# Reworking a nanobody loop against Ribosomal RNA small subunit methyltransferase D

The target is Ribosomal RNA small subunit methyltransferase D, and the binder is a nanobody. Both chains are numbered sequentially.

Target sequence: MKIIAGDAKNKRIKSRKGTDTRPTLGSMKESLFSIIAPYVPDSVFLDLFSGSGSISLEALSRGAKRAVMIEKDTEALKYIIENVNTLEYEDRCRAYKNDALRAIEILGRKGEKFDIIFMDPPYKEEICTRVIKAIEKNGILADGGLIISEHHVFEELEEEIGEFKRADERKYGKKCITFYTR

Starting nanobody sequence: DVQLVESGGGSVQAGGSLRLSCAASGKTFSIKAMGWFRQAPGKEREGVAAGSRSSGSTYYADSVKGRFTVSLDNAENTVYLQMNSLKPEDTALYYCAAGVRDSRFGLLPGLYDYWGQGTQVTVSS

Predicted structure:
Amino acid sequence: MKIIAGDAKNKRIKSRKGTDTRPTLGSMKESLFSIIAPYVPDSVFLDLFSGSGSISLEALSRGAKRAVMIEKDTEALKYIIENVNTLEYEDRCRAYKNDALRAIEILGRKGEKFDIIFMDPPYKEEICTRVIKAIEKNGILADGGLIISEHHVFEELEEEIGEFKRADERKYGKKCITFYTR
Amino acid sequence: DVQLVESGGGSVQAGGSLRLSCAASGKTFSIKAMGWFRQAPGKEREGVAAGSRSSGSTYYADSVKGRFTVSLDNAENTVYLQMNSLKPEDTALYYCAAGVRDSRFGLLPGLYDYWGQGTQVTVSS
Repeated sequence: MKIIAGDAKNKRIKSRKGTDTRPTLGSMKESLFSIIAPYVPDSVFLDLFSGSGSISLEALSRGAKRAVMIEKDTEALKYIIENVNTLEYEDRCRAYKNDALRAIEILGRKGEKFDIIFMDPPYKEEICTRVIKAIEKNGILADGGLIISEHHVFEELEEEIGEFKRADERKYGKKCITFYTR
Repeated sequence: DVQLVESGGGSVQAGGSLRLSCAASGKTFSIKAMGWFRQAPGKEREGVAAGSRSSGSTYYADSVKGRFTVSLDNAENTVYLQMNSLKPEDTALYYCAAGVRDSRFGLLPGLYDYWGQGTQVTVSS
């Protein structure tokens, strides 16, 4: 997987075998950042299911102020750390081994606020909705912030989830990216 | 209950300028953002430029930054788009949009509750 734009443009990042080669994955990242590019500079970014960190590292390359990456799998976390070191982003991001829901509670107790919150959870019914409700409950979305959910088309997300309303939805075969704001 | 009327479209040669305007009428007191979107044939609709009435902030697609300027006249409920240094790839149907939500993500189309009919901009080489 490559960084598409910004100060790390064209630098390669490592990921788990088989996740780098699907054409829709690269196209989806390009489309996502085409949509959110104007908002990424100086933003505080949260990635709740980070994998190799591809999305957060792209945001950092495009000028995000800092990124917090949550990943509960130890092997994926090793890839995040290696990629952060390769791109020299150690002082602009943190990676935590944790469950996403537990991490949201901890971040809320610390009073953390994020301008952009991204999630790409494993396919399970209602997991995106549960995470979005946890974001609301713990108050971690900054005023005027954006929630971005990557999910399977069969995981139907409501137009309204708590105080959040759908601002856009884009489909890429069997995957969707859905945007929520307050 | 809110109606949007665009004007100012037309044909121009590359390098030229156009100014679009869009006046809102009706129950305009609730409008918190106005903006411009465009759709070229065979392409998805994309956000071009938008402004927040509440914060005064403006947002631009990377493809138009430095060439286009959006401005709001809150007293007249009107949004303008000054388009300079026009290129053939700017050719599209341009839509005005207005929304009642306060958001810093003003180029997302789902934030907009009201849409105009569109005005054609054609840029020839």

All structures and binding outcomes described here were computed; none was measured in a laboratory.

## Trial 1: R104L/F105I/L111S

The first trial made three replacements in the binder's CDR3, the long third loop. In the starting design, R104 formed a salt bridge with the target's D115 and a hydrogen bond to the backbone of D143. F105 packed against Y39, I116, G144, G145 and L146 of the target, and its backbone hydrogen-bonded to Y39. L111 rested on A167 and T181.

The triple variant is predicted to bind much worse, so the starting design remained the parent. The model no longer placed the nanobody with confidence, leaving no new contacts to read. The replacements removed a positive charge, an aromatic ring and a greasy side chain together. Any of these losses could plausibly matter, but the trial cannot say which did.

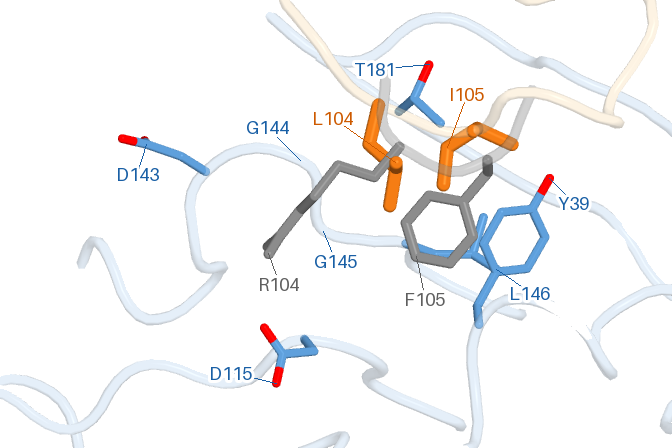
Close-up of R104L and F105I near target residues Y39, D115, D143, G144, G145, L146 and T181, with the old side chains in gray, the new ones in orange and the target's residues in blue. These views use one predicted model apiece and draw its polar contacts as dashes; a bond that most other predictions lack is treated as absent in the text.

## Trial 2: G106F

G106 sits in the middle of CDR3. Having no side chain, it met the target through its backbone, which hydrogen-bonded to Y39. The replacement put a large aromatic ring there.

G106F is predicted to be neutral, and the parent was kept. F106 made the same backbone hydrogen bond to Y39, and its ring added no steady contact of its own. That probably explains why so large a change in size made so little difference.

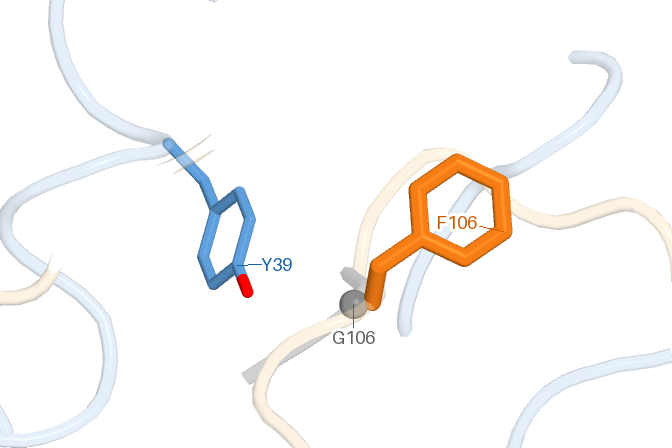
Close-up of G106F beside target residue Y39.

## Trial 3: G110N/L111P

These neighbors lie toward the end of CDR3. G110 shared a backbone-to-backbone hydrogen bond with A167, on a strand of the target, while L111 packed on A167 and T181. Asparagine brought a polar side chain to the first position, and proline replaced leucine at the second.

The pair is predicted to be strongly deleterious, and the parent stood. No confident placement survived, so the new contacts are unknown. Since both original residues met A167, a disturbed fit along that strand is a reasonable inference, though the two replacements cannot be separated.

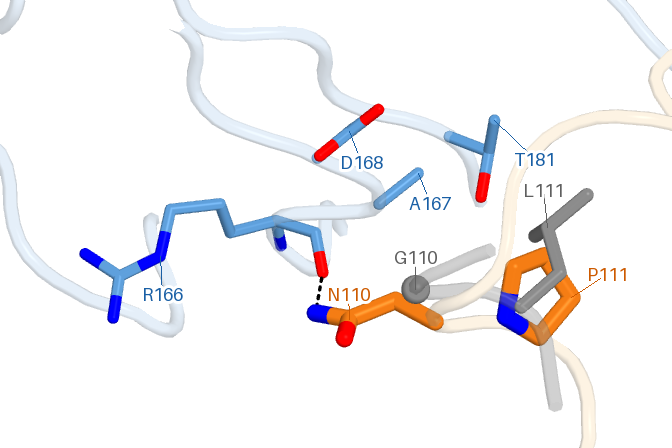
Close-up of G110N and L111P near target residues R166, A167, D168 and T181.

## Trial 4: R104M/P109N

R104 was replaced again, this time by methionine, which is long but uncharged. In the parent it still held its salt bridge with D115 and its hydrogen bond to the backbone of D143. Alongside it, P109, which packed on the target's D168, became asparagine.

This variant is predicted to bind far worse than the parent, which was therefore retained. Once more the model lost its confident placement. Methionine cannot replace arginine's charge next to D115, which may be part of the problem, but the change at 109 could also have contributed.

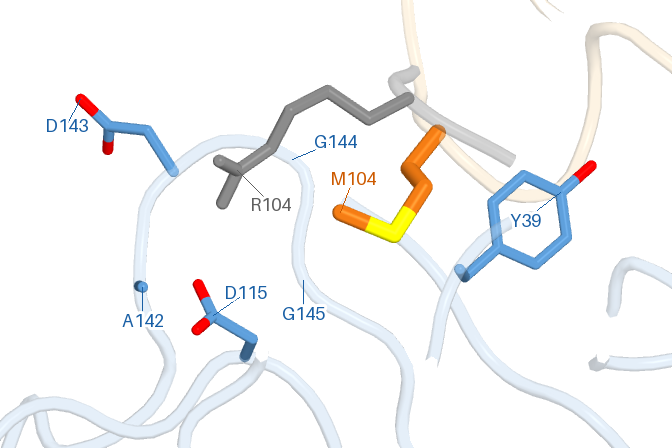
Close-up of R104M near target residues Y39, D115, A142, D143, G144 and G145.

## Trial 5: F105L/G106R/L108Q

Three CDR3 residues changed here. F105 had its broad packing around Y39, G144, G145 and L146, G106 its backbone hydrogen bond to Y39, and L108 its packing on L146 and A167. Their replacements were a smaller greasy residue, a charged one and a polar one.

The combination is predicted to be severely deleterious, and the parent did not change. With no confident placement, the effects cannot be divided. One plausible factor is that glutamine suits the greasy surface of L146 and A167 less well than leucine does.

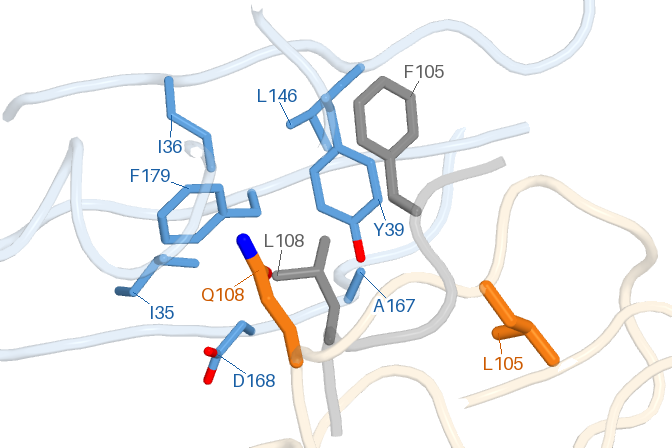
Close-up of F105L and L108Q laid onto the earlier design's pose, with target residues I35, I36, Y39, L146, A167, D168 and F179.

## Trial 6: Y59W

Y59 belongs to CDR2, the second loop, and packed on the target's Y39. Tryptophan is also aromatic, but larger.

The prediction is neutral, so the parent carried on. W59 still packed on Y39. Elsewhere, G106 lost its backbone hydrogen bond to Y39, L107 lost its packing there, and R101 came near K165, another positive charge. Exchanging one aromatic residue for another seems to have preserved the main contact without improving the whole.

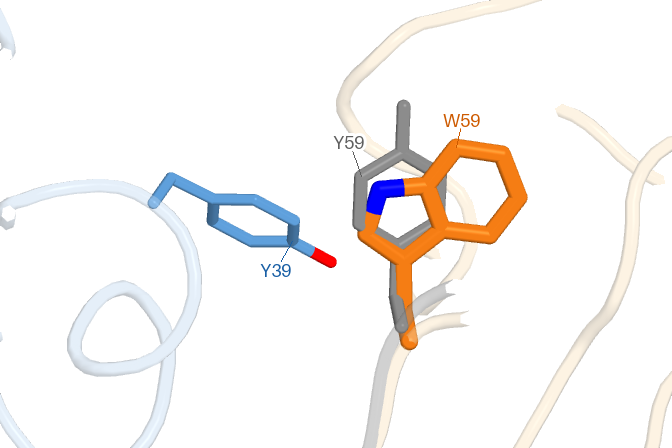
Close-up of Y59W against target residue Y39.

## Trial 7: P109R

P109 returned, now as a single replacement. The proline packed on D168 and did nothing more; arginine offered a long, positively charged side chain in its place.

P109R is predicted to bind better, and it became the new parent. R109 packed on D168 and R170, formed a salt bridge with D168 and hydrogen-bonded to the backbone of E169. R104 also gained a hydrogen bond to the backbone of G144. There were costs: R109 sat close to the like charge of R170, the framework residue E44 lost its salt bridge with R170, and L107 lost its packing on Y39. The likely reason for the gain is the opposite charge now facing D168.

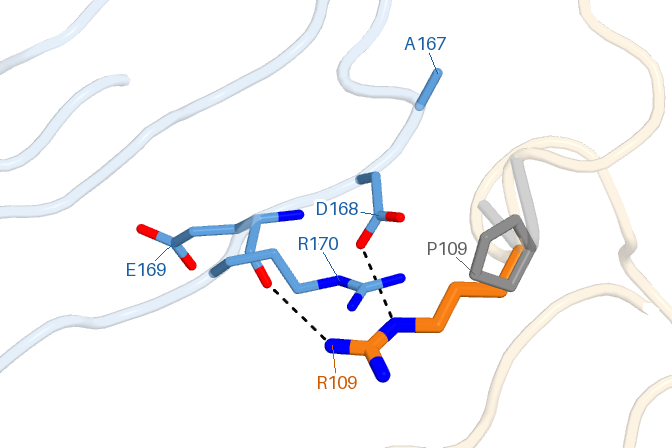
Close-up of P109R near target residues A167, D168, E169 and R170.

## Trial 8: S52R/G106V

S52, in CDR2, had no steady contact with the target. G106 had only a slight contact with Y39 in the new parent. The replacements were arginine at 52 and valine at 106.

Together they are predicted to be beneficial, and the double variant became the parent. R52 still made no steady contact, while V106 formed a backbone hydrogen bond to Y39. Y59 again packed on Y39, and R101 gained a hydrogen bond to T181. The firmer contacts around Y39 may account for the improvement, but the pair was not tested separately.

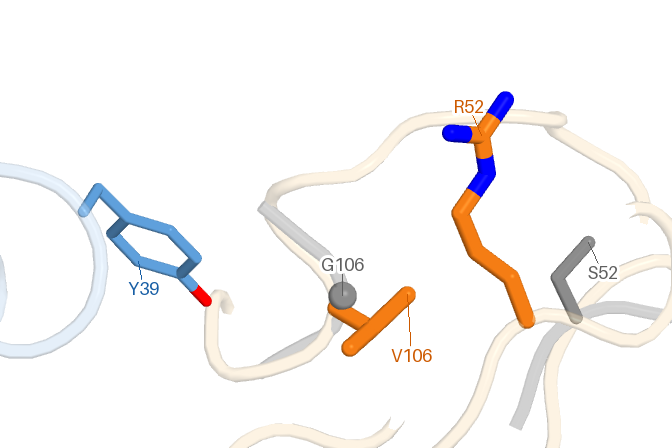
Close-up of S52R and G106V with target residue Y39.

## Trial 9: R101H

R101 lies near the start of CDR3. In this parent it packed on K165 despite their like charges, and hydrogen-bonded to T181 and to the backbones of R166 and R182. Histidine is shorter, though still able to hydrogen-bond.

R101H is predicted to bind worse, so the parent was unchanged. H101 retained only the hydrogen bond to the backbone of R182. The smaller side chain apparently gave up too much contact.

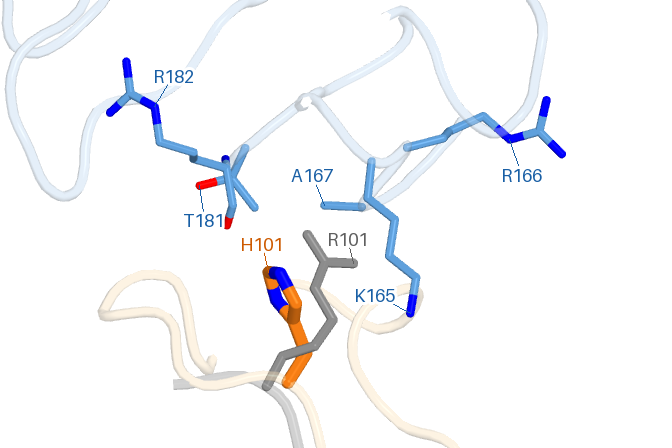
Close-up of R101H near target residues K165, R166, A167, T181 and R182.

## Trial 10: F105D/L108T

Two greasy CDR3 side chains were replaced by polar ones. F105 now packed on Y39, G144, G145, L146 and T181, and L108 on A167. Aspartate added a negative charge at 105, and threonine a smaller, more polar side chain at 108.

The outcome is predicted to be much worse, and the parent stayed in place. No confident placement remained. Putting charge and polarity where greasy packing had been is a likely cause, although the share of each replacement is unknown.

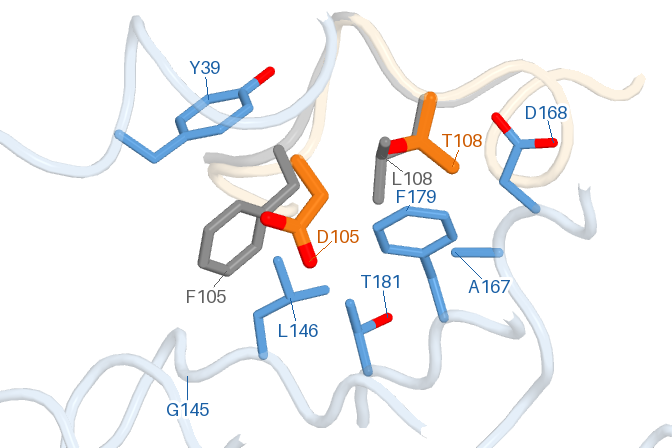
Close-up of F105D and L108T laid onto the earlier design's pose, with target residues Y39, G145, L146, A167, D168, F179 and T181.

## Trial 11: R101L

Position 101 was tested again in the same parent. Leucine would remove the like charge facing K165, but also arginine's ability to hydrogen-bond to T181 and the backbones of R166 and R182.

R101L is predicted to be strongly deleterious, leaving the parent as it was. L101 had only a faint contact with K165. Removing the charge conflict evidently did not make up for the lost packing and hydrogen bonds.

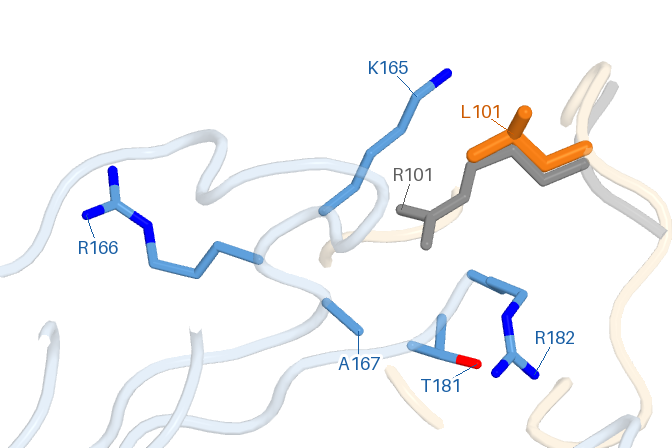
Close-up of R101L near target residues K165, R166, A167, T181 and R182.

## Trial 12: Y59S/F105M/R109K

This trial spanned two loops. Y59 packed on Y39; F105 packed on Y39, G144, G145, L146 and T181; and R109 held its salt bridge with D168, its hydrogen bond to the backbone of E169 and its packing on D168 and R170. Serine, methionine and lysine took their places.

The variant is predicted to bind far worse, and the parent was retained. S59 scarcely met Y39, and M105 lost its packing on G144 and T181. K109 preserved the salt bridge and the packing on D168, but not the packing on R170 or the hydrogen bond to E169. The loss of two aromatic rings fits the result, though no single replacement can be blamed.

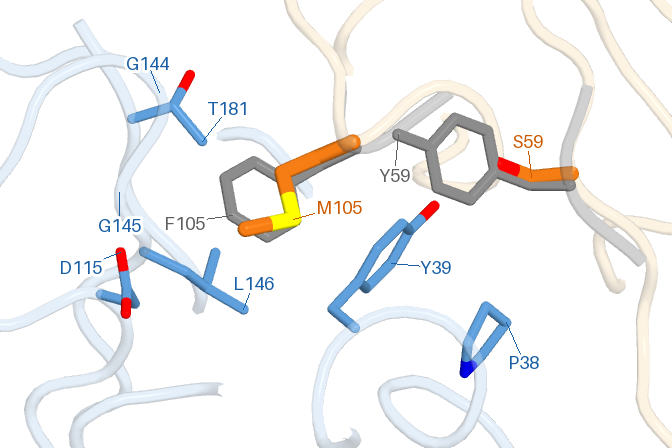
Close-up of Y59S and F105M near target residues P38, Y39, D115, G144, G145, L146 and T181.

## Trial 13: R101M

Methionine at 101 is uncharged like leucine, but longer and unbranched. The arginine it replaced still had its packing on K165 and its three hydrogen bonds.

R101M is predicted to be strongly deleterious, and the parent held. M101 made only slight contact with K165, T181 and R182, and F105 lost its packing on T181. Length and greasiness alone seem insufficient here.

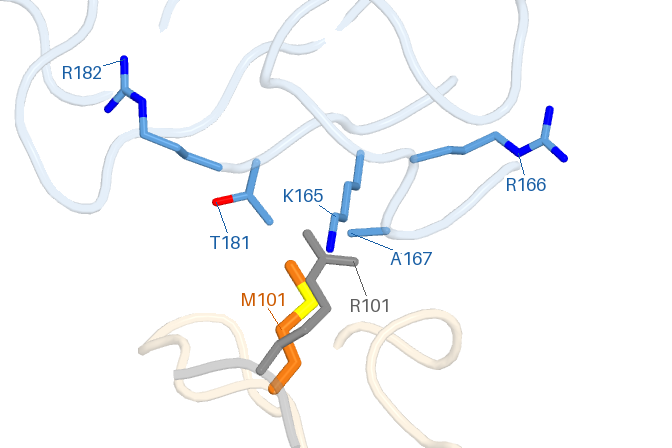
Close-up of R101M near target residues K165, R166, A167, T181 and R182.

## Trial 14: R101W

The next replacement at 101 was tryptophan: uncharged, large and aromatic, with a group that can hydrogen-bond. It gave up arginine's hydrogen bonds to T181 and the backbone of R166.

R101W is predicted to bind better, and it became the parent. W101 packed on K165, R166, A167, T181 and R182 while hydrogen-bonding to the backbone of R182. Its large surface probably more than repaid the lost hydrogen bonds, and it placed no like charge beside K165.

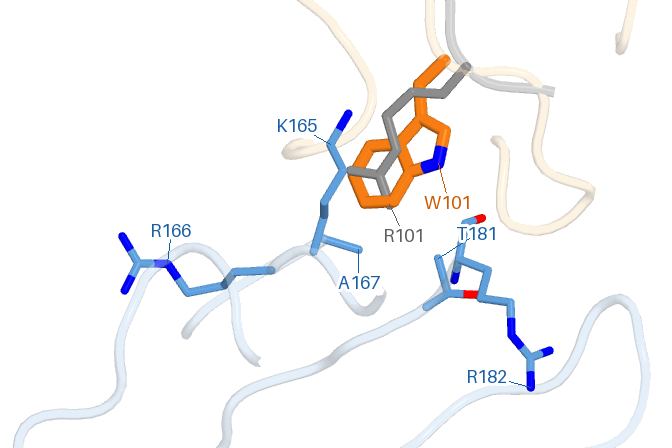
Close-up of R101W near target residues K165, R166, A167, T181 and R182.

## Trial 15: F29S

F29 is in CDR1, the first loop, and had no steady contact with the target. Serine made this position small and polar.

F29S is predicted to be neutral, so the parent did not change. S29 made no steady contact either, in keeping with a position away from the interface.

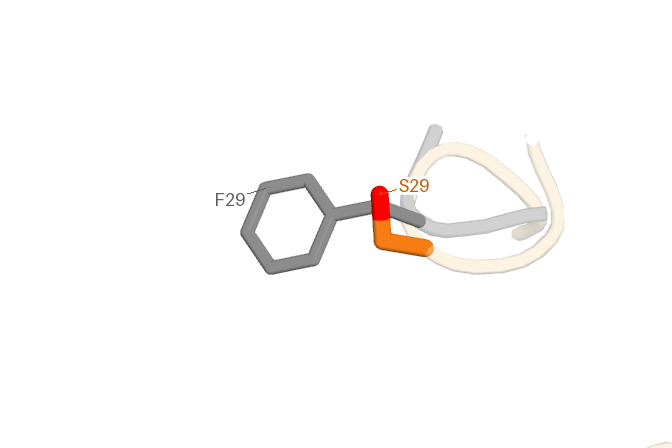
Close-up of F29S, with no target residue close enough to be drawn.

## Trial 16: F29S/K32N/S57I

F29S came back with two companions: K32N, also in CDR1, and S57I in CDR2. None of the three original residues had a steady contact with the target.

The trio is predicted to be beneficial and became the parent. None of the new residues made a steady contact, so the contacts do not explain the gain. Because F29S alone was neutral, the benefit probably depends on K32N, S57I or the combination.

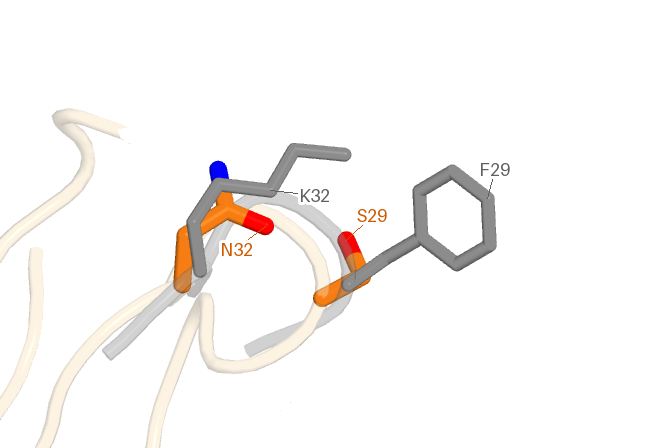
Close-up of F29S and K32N, with no target residue close enough to be drawn.

## Trial 17: N32K/W101R/V106G

This trial restored the starting residues at three positions. N32 touched nothing steadily, W101 had its wide packing and its hydrogen bond to the backbone of R182, and V106 had its backbone hydrogen bond to Y39.

The variant is predicted to bind far worse, so the parent was kept. K32 remained out of contact and G106 kept the backbone hydrogen bond. R101 packed only on K165, with hydrogen bonds to T181 and the backbone of R166, while R104 gained a salt bridge with D115. The lost tryptophan packing is a likely contributor, but the three replacements came together.

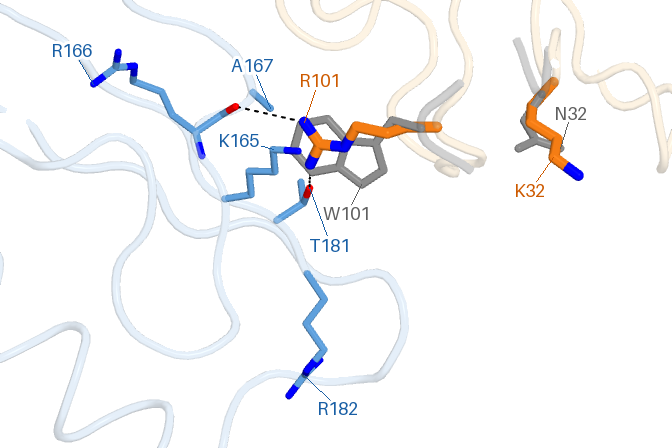
Close-up of N32K and W101R near target residues K165, R166, A167, T181 and R182.

## The best design

The best design overall came from trial 16. It carries F29S, K32N, S52R, S57I, R101W, G106V and P109R, and is predicted to bind far better than the starting nanobody.

Final nanobody sequence: DVQLVESGGGSVQAGGSLRLSCAASGKTSSINAMGWFRQAPGKEREGVAAGRRSSGITYYADSVKGRFTVSLDNAENTVYLQMNSLKPEDTALYYCAAGVWDSRFVLLRGLYDYWGQGTQVTVSS

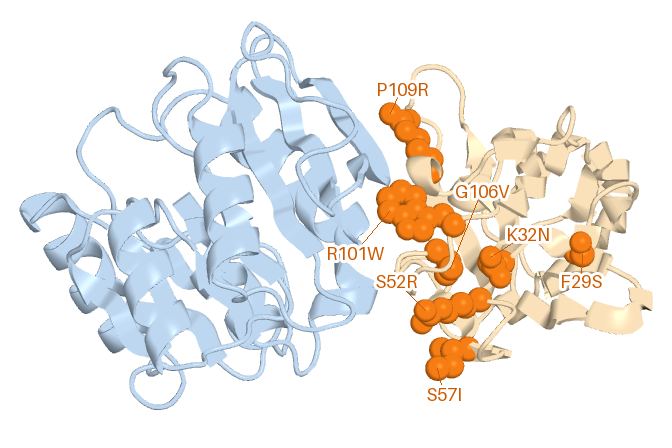
The whole final complex, with the target in pale blue, the binder in pale orange and the side chains that differ from the start as orange spheres.

## What this target wants from a binder

The predictions favor a CDR3 that reaches from Y39, on a target helix, to the strand residues around A167 and D168. Position 101 offers the clearest lesson, because every alternative to arginine was tested alone in the same parent. Tryptophan did best, histidine was worse than arginine, and leucine and methionine were much worse. The site appears to favor a broad aromatic side chain that can also hydrogen-bond, and a small or purely greasy one is best avoided.

At 109, arginine suits the acidic D168 and was better than proline on its own. Lysine kept the salt bridge but fewer of the other contacts, and was tested only alongside other changes.

Phenylalanine at 105 and leucine at 108 and 111 fill the greasy parts of the interface. Every variant that replaced them fared much worse, but always in combination, so keeping them is prudent rather than proven. The same caution applies to arginine at 104 and to glycine at 110, whose backbone pairs with A167.

Around Y39, an aromatic residue at 59 is favored: tyrosine and tryptophan were equivalent, while serine appeared only in a poor combination. Position 106 works through its backbone and tolerated phenylalanine, while valine was part of a successful pair. Finally, changes at 32, 52 and 57 accompanied gains without touching the target, so positions outside the interface merit testing, even when the contacts cannot say why they help.